# A nanobody against a bacterial PAS domain, mutation by mutation

The starting design was a 125-residue nanobody that sat with its three CDR loops against the strands and loops of its target, a bacterial PAS domain-containing protein. All structures and binding outcomes here were computer predictions, with nothing measured in the lab.

Target sequence: MNPALPSDFHSILLNSLKDAFVFVDTEHIIQYMNSAAVLRYKDGASLIGKSIFSCHNSTSKDMMIEIFDKMKSGLEEEIITDNKKHRIYMRAVRDQNGTLLGYYERFEPPVNR

Starting nanobody: EVQLVESGGGLVQPGGSLRLSCAASGFTFSSYGMAWFRQAPGKEREGVSGILILLGSTYYADSVKGRFTISSDNAKNTVYLQMNSLRPEDTAVYYCARSSGFTISGLKPSKMAYWGKGTLVTVSS

Predicted complex (target, then binder):
């Protein structure tokens, strides 16, 4: 965290984004959801502290585990869902020394073709 | 090398308070989960409280909620456990631990990579 900024400013910024962001730790526990993410799920705020895999089917879970293993080896980002309604990316979150802290899911509008 | 050094244990009367400290070194302090565990004689080591420092996320065992508070001072690489309203059942050796990653899921001993030597807390008349 940048000590020159108020501690809540980063949350205000993330809550101003239109796209949903969900941060997940190294044991796949949801630790943060911006406002857009909370609104995408029934009782979204109650998901904090729970496994991200409660939000995915077994196929998605297996894919996310494989992607996370690759993140341990340096992978930065991978798509996990790309359909006509939305696109979802999984992106590694690292500290300034490169230590993997977890990943976020980012929800984008679908690509028009 | 990773080092965790606990301090602040001692003898205190029921209803009293103690503050434990864990000085950490040898790793990027804020990028791992930090936790307090305790072990009473003849009992298994149990999770007490945990913190994800970068997120400010804290976790407490049900038996200590409302009485214990975990916190950190990042400039000093130190984690604290403020223990209020102490009971005889809180008597134990208290251990500081660092998780294997940036998580504190379940406060499980098997998820901890490094341990301090412990500090004794005795709650007795």

Numbering runs straight along each chain, without an antibody scheme. In CDR3, F102 lay against the target's F23 and L101 and hydrogen-bonded to T26 through the backbone. The nanobody's T103 hydrogen-bonded to target D25, while T103, S105 and K111 gathered around target E27, with K111 forming a salt bridge. In CDR2, L55 rested on target Q31. In CDR1, T28 and S31 hydrogen-bonded to target N97 and D95, respectively. All the mutations below were in the nanobody.

## CDR3 and the target's strands

The first variant carried F102H, and with it the nanobody was predicted to underperform the starting design. Phenylalanine had covered the target's F23 and L101, whereas the histidine variant could not be placed reliably. Histidine keeps a ring, but a smaller, polar one, probably a poorer match for those oily side chains.

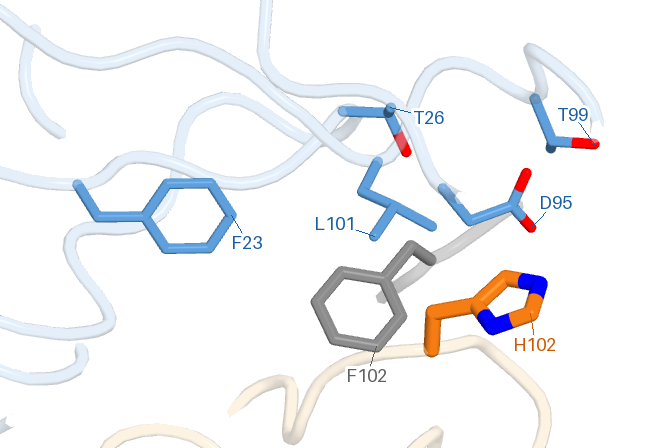
F102H near target F23, T26 and L101, with the old side chain in gray, the new one in orange and target residues in blue. Here and below, any dashes link polar atoms that lie close in one sampled model; a bond that most other predictions lack is treated as absent in the text.

Next came Y59H with F102T, which the model suggested greatly hindered recognition. No dependable pose emerged. Y59, in CDR2, had only grazed target Q31, so losing the ring at 102 was the likelier cause, though the pairing left that unproven.

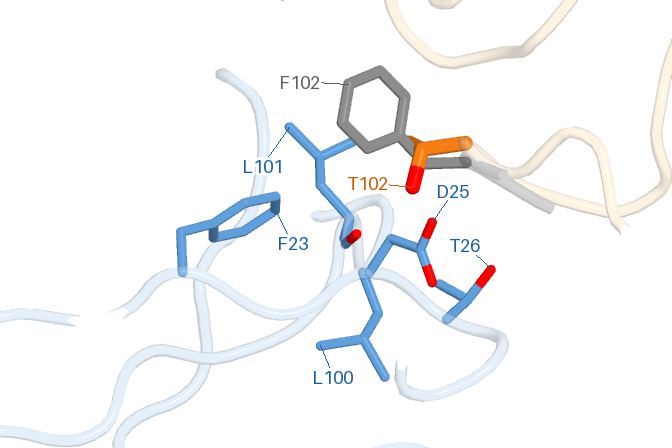
F102T overlaid on the earlier pose, near target F23, T26 and L101.

Taken together, L52H and T103K appeared to strongly disfavor predicted binding, and the complex became uncertain. L52 had brushed target D25 and Q31, while T103 had hydrogen-bonded to D25. Lysine might seem a natural partner for that acidic patch, but it may have been too long for a spot where threonine already touched the target.

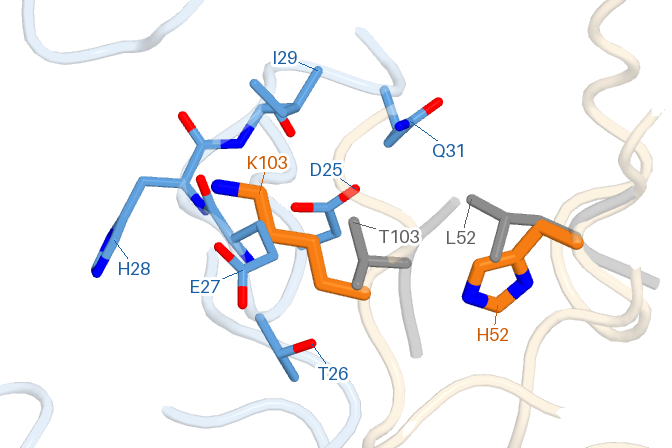
T103K and L52H overlaid on the earlier pose, near target D25, E27 and Q31.

## CDR1 and the target's D95 loop

With S31D included, the nanobody was expected to fall far behind the starting design. Serine had hydrogen-bonded to target D95, and the variant found no convincing placement. Aspartate put one negative charge beside another, so repulsion plausibly compounded the loss of the hydroxyl.

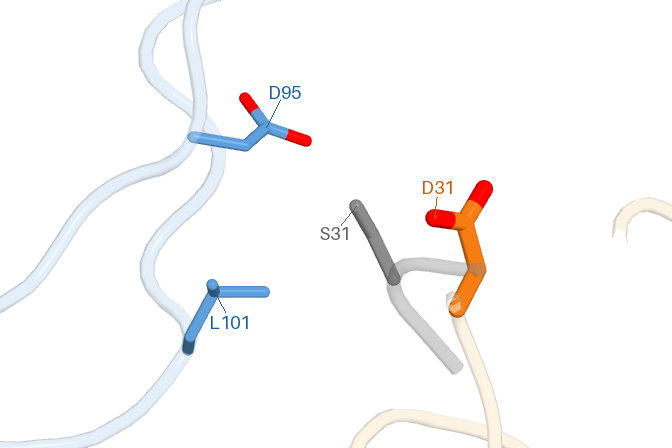
S31D beside target D95 and L101.

Back in CDR3, the model suggested that I104L enhanced recognition. Neither side chain made steady contact with the target, but the nanobody's T103 and S105 gained hydrogen bonds to target E27, while K111 lost its salt bridge. Moving the side chain's branch point may have let the loop settle differently. This became the best design so far.

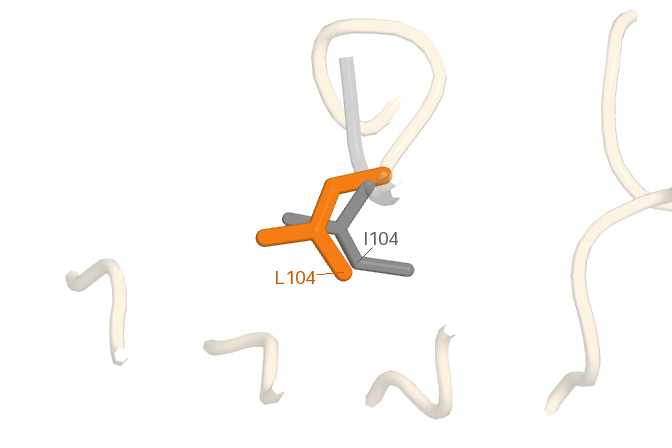
I104L, with no target residue close enough to draw.

Taken on its own, S31N appeared to disfavor binding in the prediction, and the model could not settle on a pose. Asparagine is neutral and can donate hydrogen bonds, so charge was not the whole story here. Serine's short reach may have been what suited target D95.

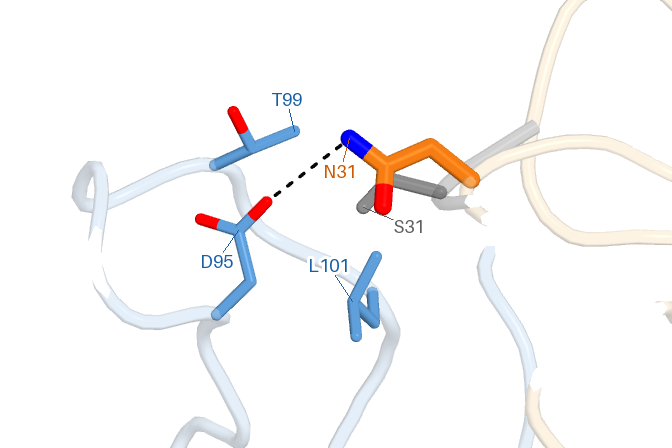
S31N beside target D95, T99 and L101.

## The CDR3 loop and its surroundings

With S99A and T103S added, the nanobody was predicted to outbind the best design so far, and both were kept. Position 99 had no lasting target contact before or after. S103 retained the hydrogen bond to target D25 and the packing against D25 and E27, although it and S105 stopped hydrogen-bonding to E27. Meanwhile, F102 gained a backbone-to-backbone hydrogen bond with target T26, and the nanobody's Y32 settled against target T99. The loop may have seated better, but neither mutation could be credited alone.

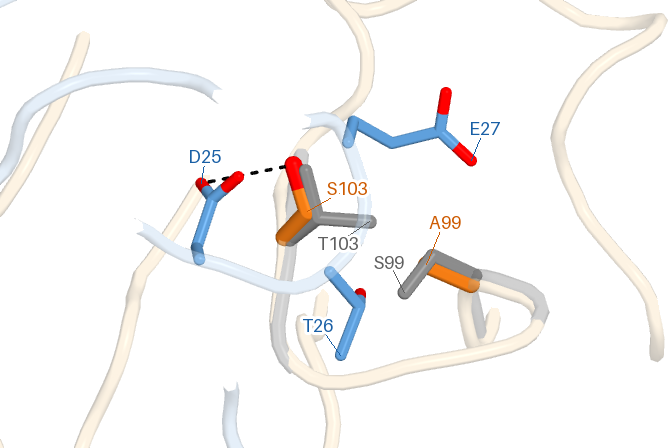
T103S and S99A, with target D25, T26 and E27.

The model suggested that F29I in CDR1, paired with M112Y in CDR3, enhanced recognition, and both were carried forward. Neither position touched the target consistently in either form. K111 regained its salt bridge with target E27, but T28 let go of target N97, L52 came off target Q31, and F102 lost its new backbone-to-backbone bond. These contacts did not readily explain the gain.

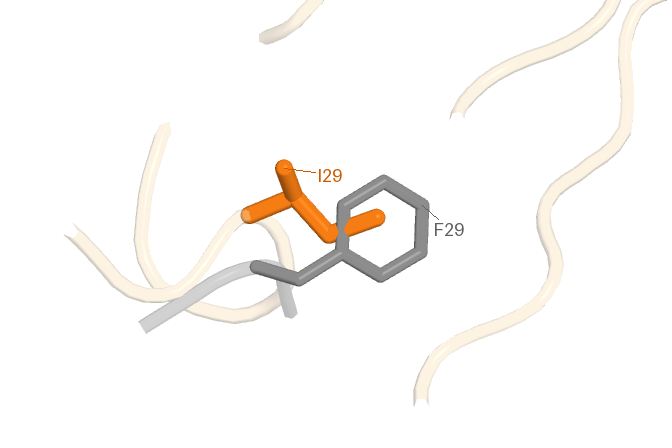
F29I, with no target residue near enough to show.

In combination, L52Y and F102W appeared to weaken predicted binding severely, leaving no trustworthy pose. L52 had only skimmed target Q31, while F102 had lain directly on target F23 and L101. Both replacements were bulkier, and either could have crowded the interface.

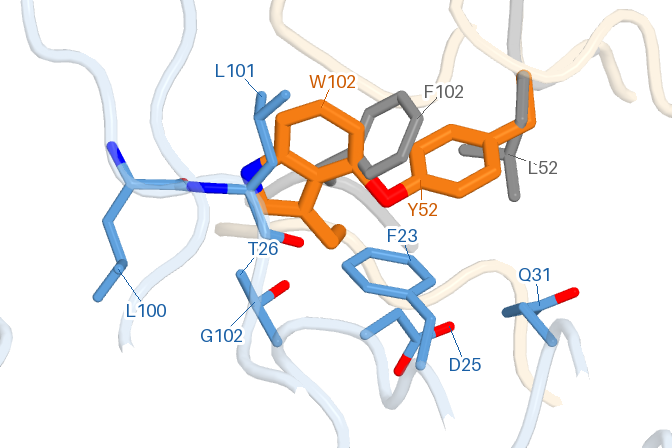
F102W and L52Y overlaid on the earlier pose, near target F23, Q31 and L101.

## Around the target's F23 and L101

With L55Y in CDR2, the nanobody was predicted to trail the best design so far by a wide margin. Leucine had by now nestled against both F23 and Q31 of the target, but the tyrosine variant could not be docked with confidence. A broad, rigid ring probably fitted this spot less well.

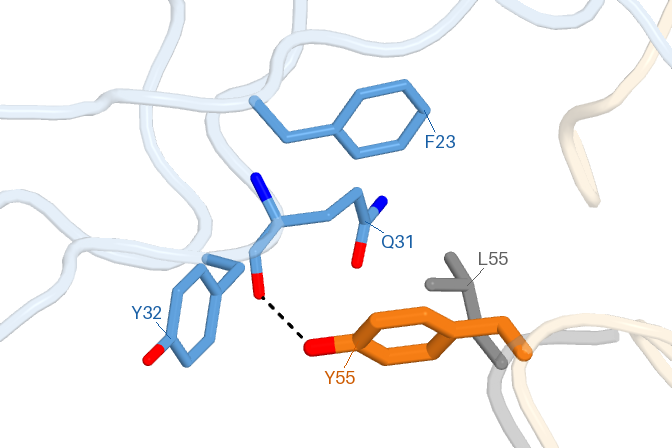
L55Y near target F23, Q31 and Y32.

The model suggested that S31R with G101K sharply hindered recognition, and it offered no reliable arrangement. S31 had bonded to target D95, and the nanobody's G101 had lightly touched target T26. Arginine can pair with aspartate, but two long, charged side chains in place of tiny ones may simply have lacked room.

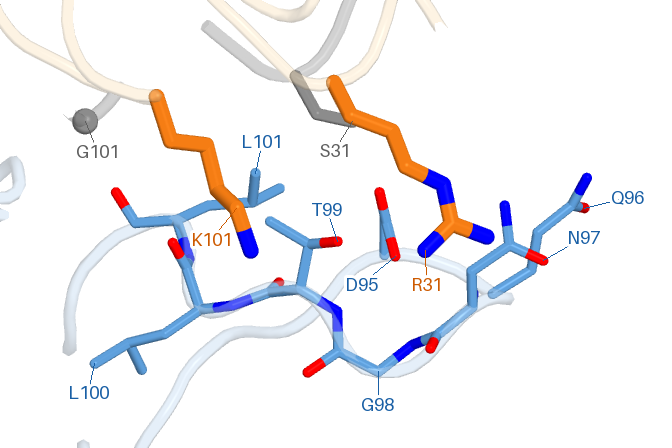
S31R and G101K overlaid on the earlier pose, near target D95, T99 and L101.

## CDR3 along the target's D25 to E27

Taken on its own, S105A appeared to favor binding in the model. Serine had been making only glancing contact with target E27, whereas alanine packed against it. K111 also packed on E27, and F102 recovered its backbone-to-backbone bond with target T26. A hydroxyl with no target partner can be costly to bury, so a methyl group may have sat more comfortably. This became the best design so far.

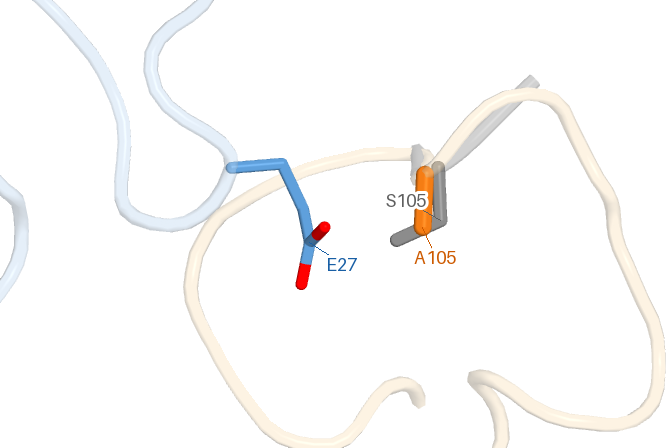
S105A beside target E27.

With S103V included, the nanobody was expected to badly underperform the best design so far. Serine had hydrogen-bonded to target D25, and with valine the pose became unclear. Valine is shaped much like the original threonine but lacks its hydroxyl, which pointed to that group as the important feature.

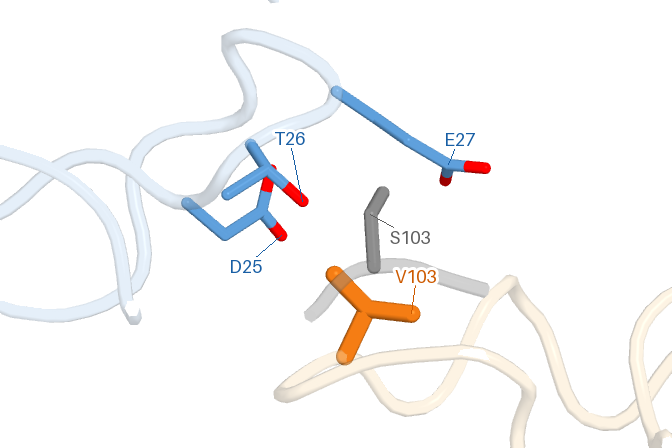
S103V beside target D25, T26 and E27.

The model suggested that F102M greatly hindered recognition. Phenylalanine's contacts with target F23, L101 and T26 gave way to an unresolved complex. Methionine is hydrophobic but flexible, so the site seemed to need a flat ring as well as an oily surface.

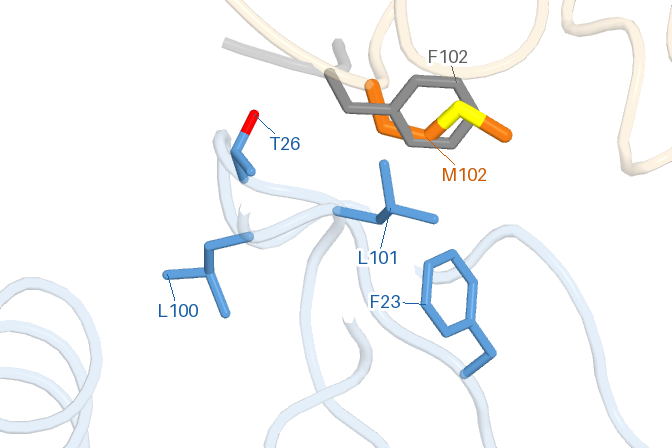
F102M near target F23, T26 and L101.

## CDR2 and the neighbouring contacts

By itself, S57K appeared to be binding-neutral in the prediction and was not kept. Serine had scarcely reached target Q31, while lysine hydrogen-bonded to that residue, including its backbone. Such bonds may only have repaid the cost of displacing water and pinning down a flexible side chain.

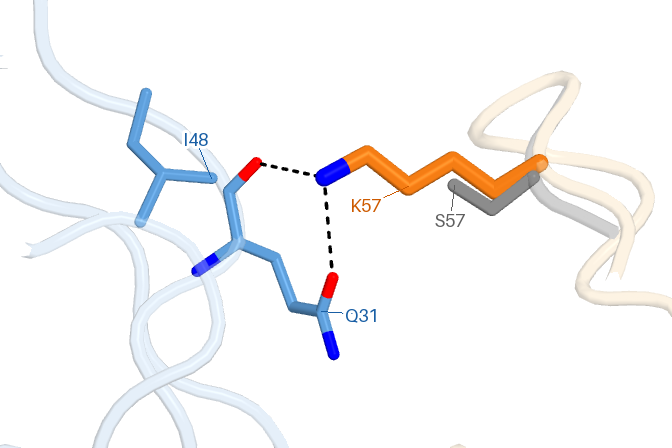
S57K near target Q31 and I48.

With L54F and F102A, the nanobody was predicted to fall well short of the best design so far. L54 had touched target L101, and F54 reached F23 as well. A102 kept a backbone hydrogen bond to target T26 and contact with L101, but lost F23 and the backbone-to-backbone bond. K111 also stopped packing on target E27. A ring supplied from CDR2 apparently could not replace the one in CDR3.

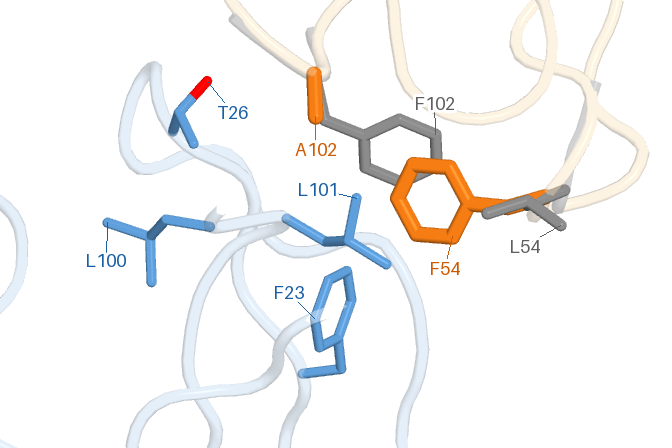
F102A and L54F near target F23, T26 and L101.

The model suggested that F102E with S103G severely hindered recognition, and no credible pose remained. The pair removed both the ring on target F23 and L101 and the hydroxyl bonded to target D25. It also brought a charge to an oily patch near acidic residues. Any of these could have contributed.

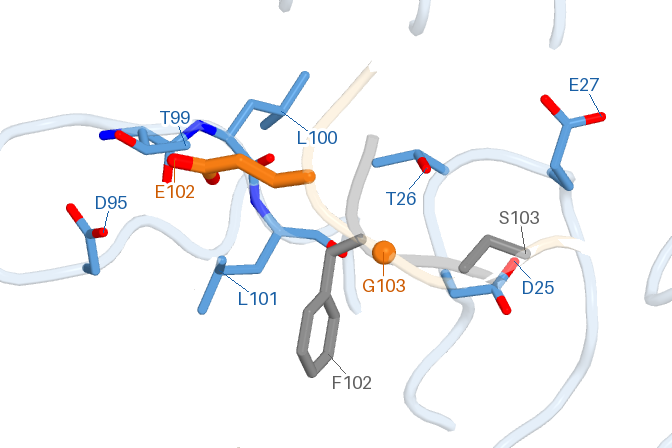
F102E and S103G overlaid on the earlier pose, near target D25, T26 and L101.

Taken on its own, S31L appeared to disfavor predicted binding. Leucine traded serine's hydrogen bond to target D95 for packing against D95, T99 and L101, and the nanobody's Y32 lost touch with T99. The broader contact apparently did not make up for covering a carboxylate without offering it a partner.

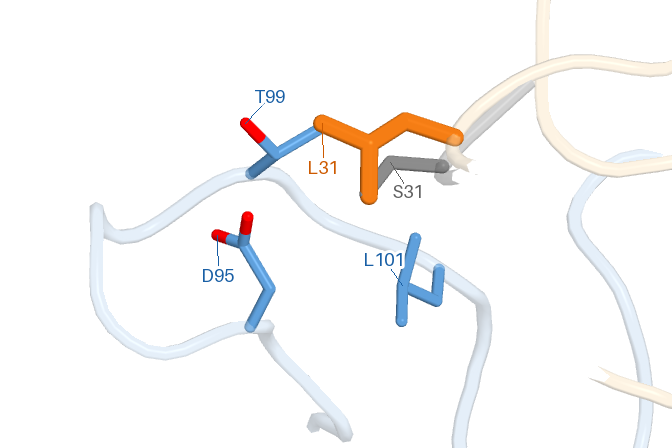
S31L beside target D95, T99 and L101.

With L55F included, the nanobody was expected to rank far below the best design so far. Phenylalanine touched target F23 and Q31 just as leucine had, so the contacts did not explain the drop. Alongside L55Y, it suggested that aromatic rings were the wrong shape here.

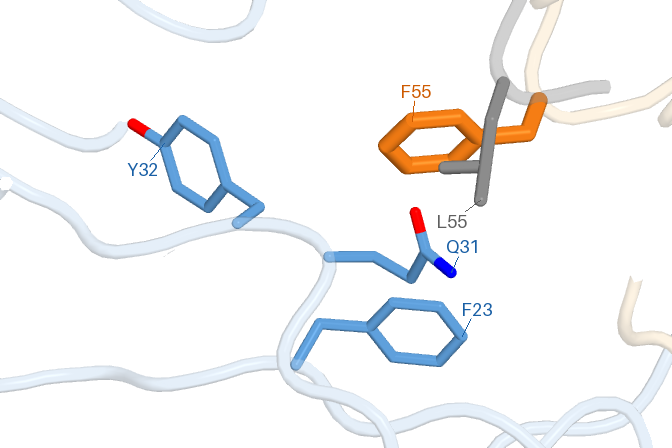
L55F near target F23, Q31 and Y32.

## The interface as a whole

The best design overall carried F29I, S99A, T103S, I104L, S105A and M112Y. It had a confidently modelled interface and was predicted to bind far better than the start.

Final nanobody: EVQLVESGGGLVQPGGSLRLSCAASGFTISSYGMAWFRQAPGKEREGVSGILILLGSTYYADSVKGRFTISSDNAKNTVYLQMNSLRPEDTAVYYCARASGFSLAGLKPSKYAYWGKGTLVTVSS

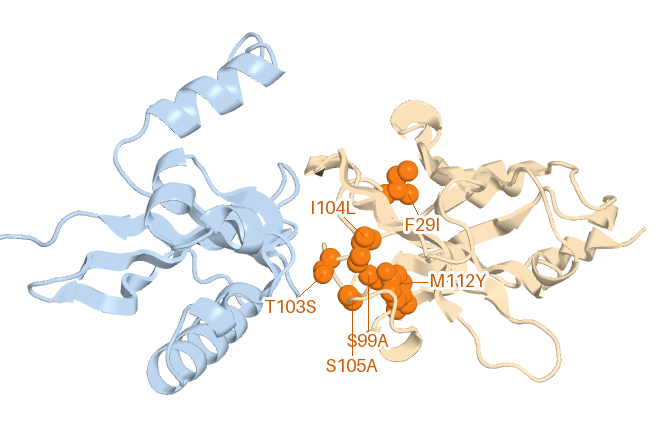
The final complex, with the target in pale blue, the nanobody in pale orange and side chains that differ from the start as orange spheres.

The predictions favored phenylalanine at nanobody position 102, covering target F23 and L101 while its backbone bonded to T26, with L54 and L55 packed on the same patch. They favored small hydroxyl side chains facing the target's aspartates: serine at 31 for D95, and serine or threonine at 103 for D25. Target E27 was best served by alanine at 105, with K111 supplying a salt bridge, while the nanobody's Y32 rested on target T99.

The predictions argued against every tested replacement for F102, aromatic rings at 55, larger side chains at 31 and loss of the hydroxyl at 103. Extra contacts alone were no guarantee of a gain. The changes the model favored were modest ones next to the main contacts, or lay at positions without steady target contact, and they left those anchors in place.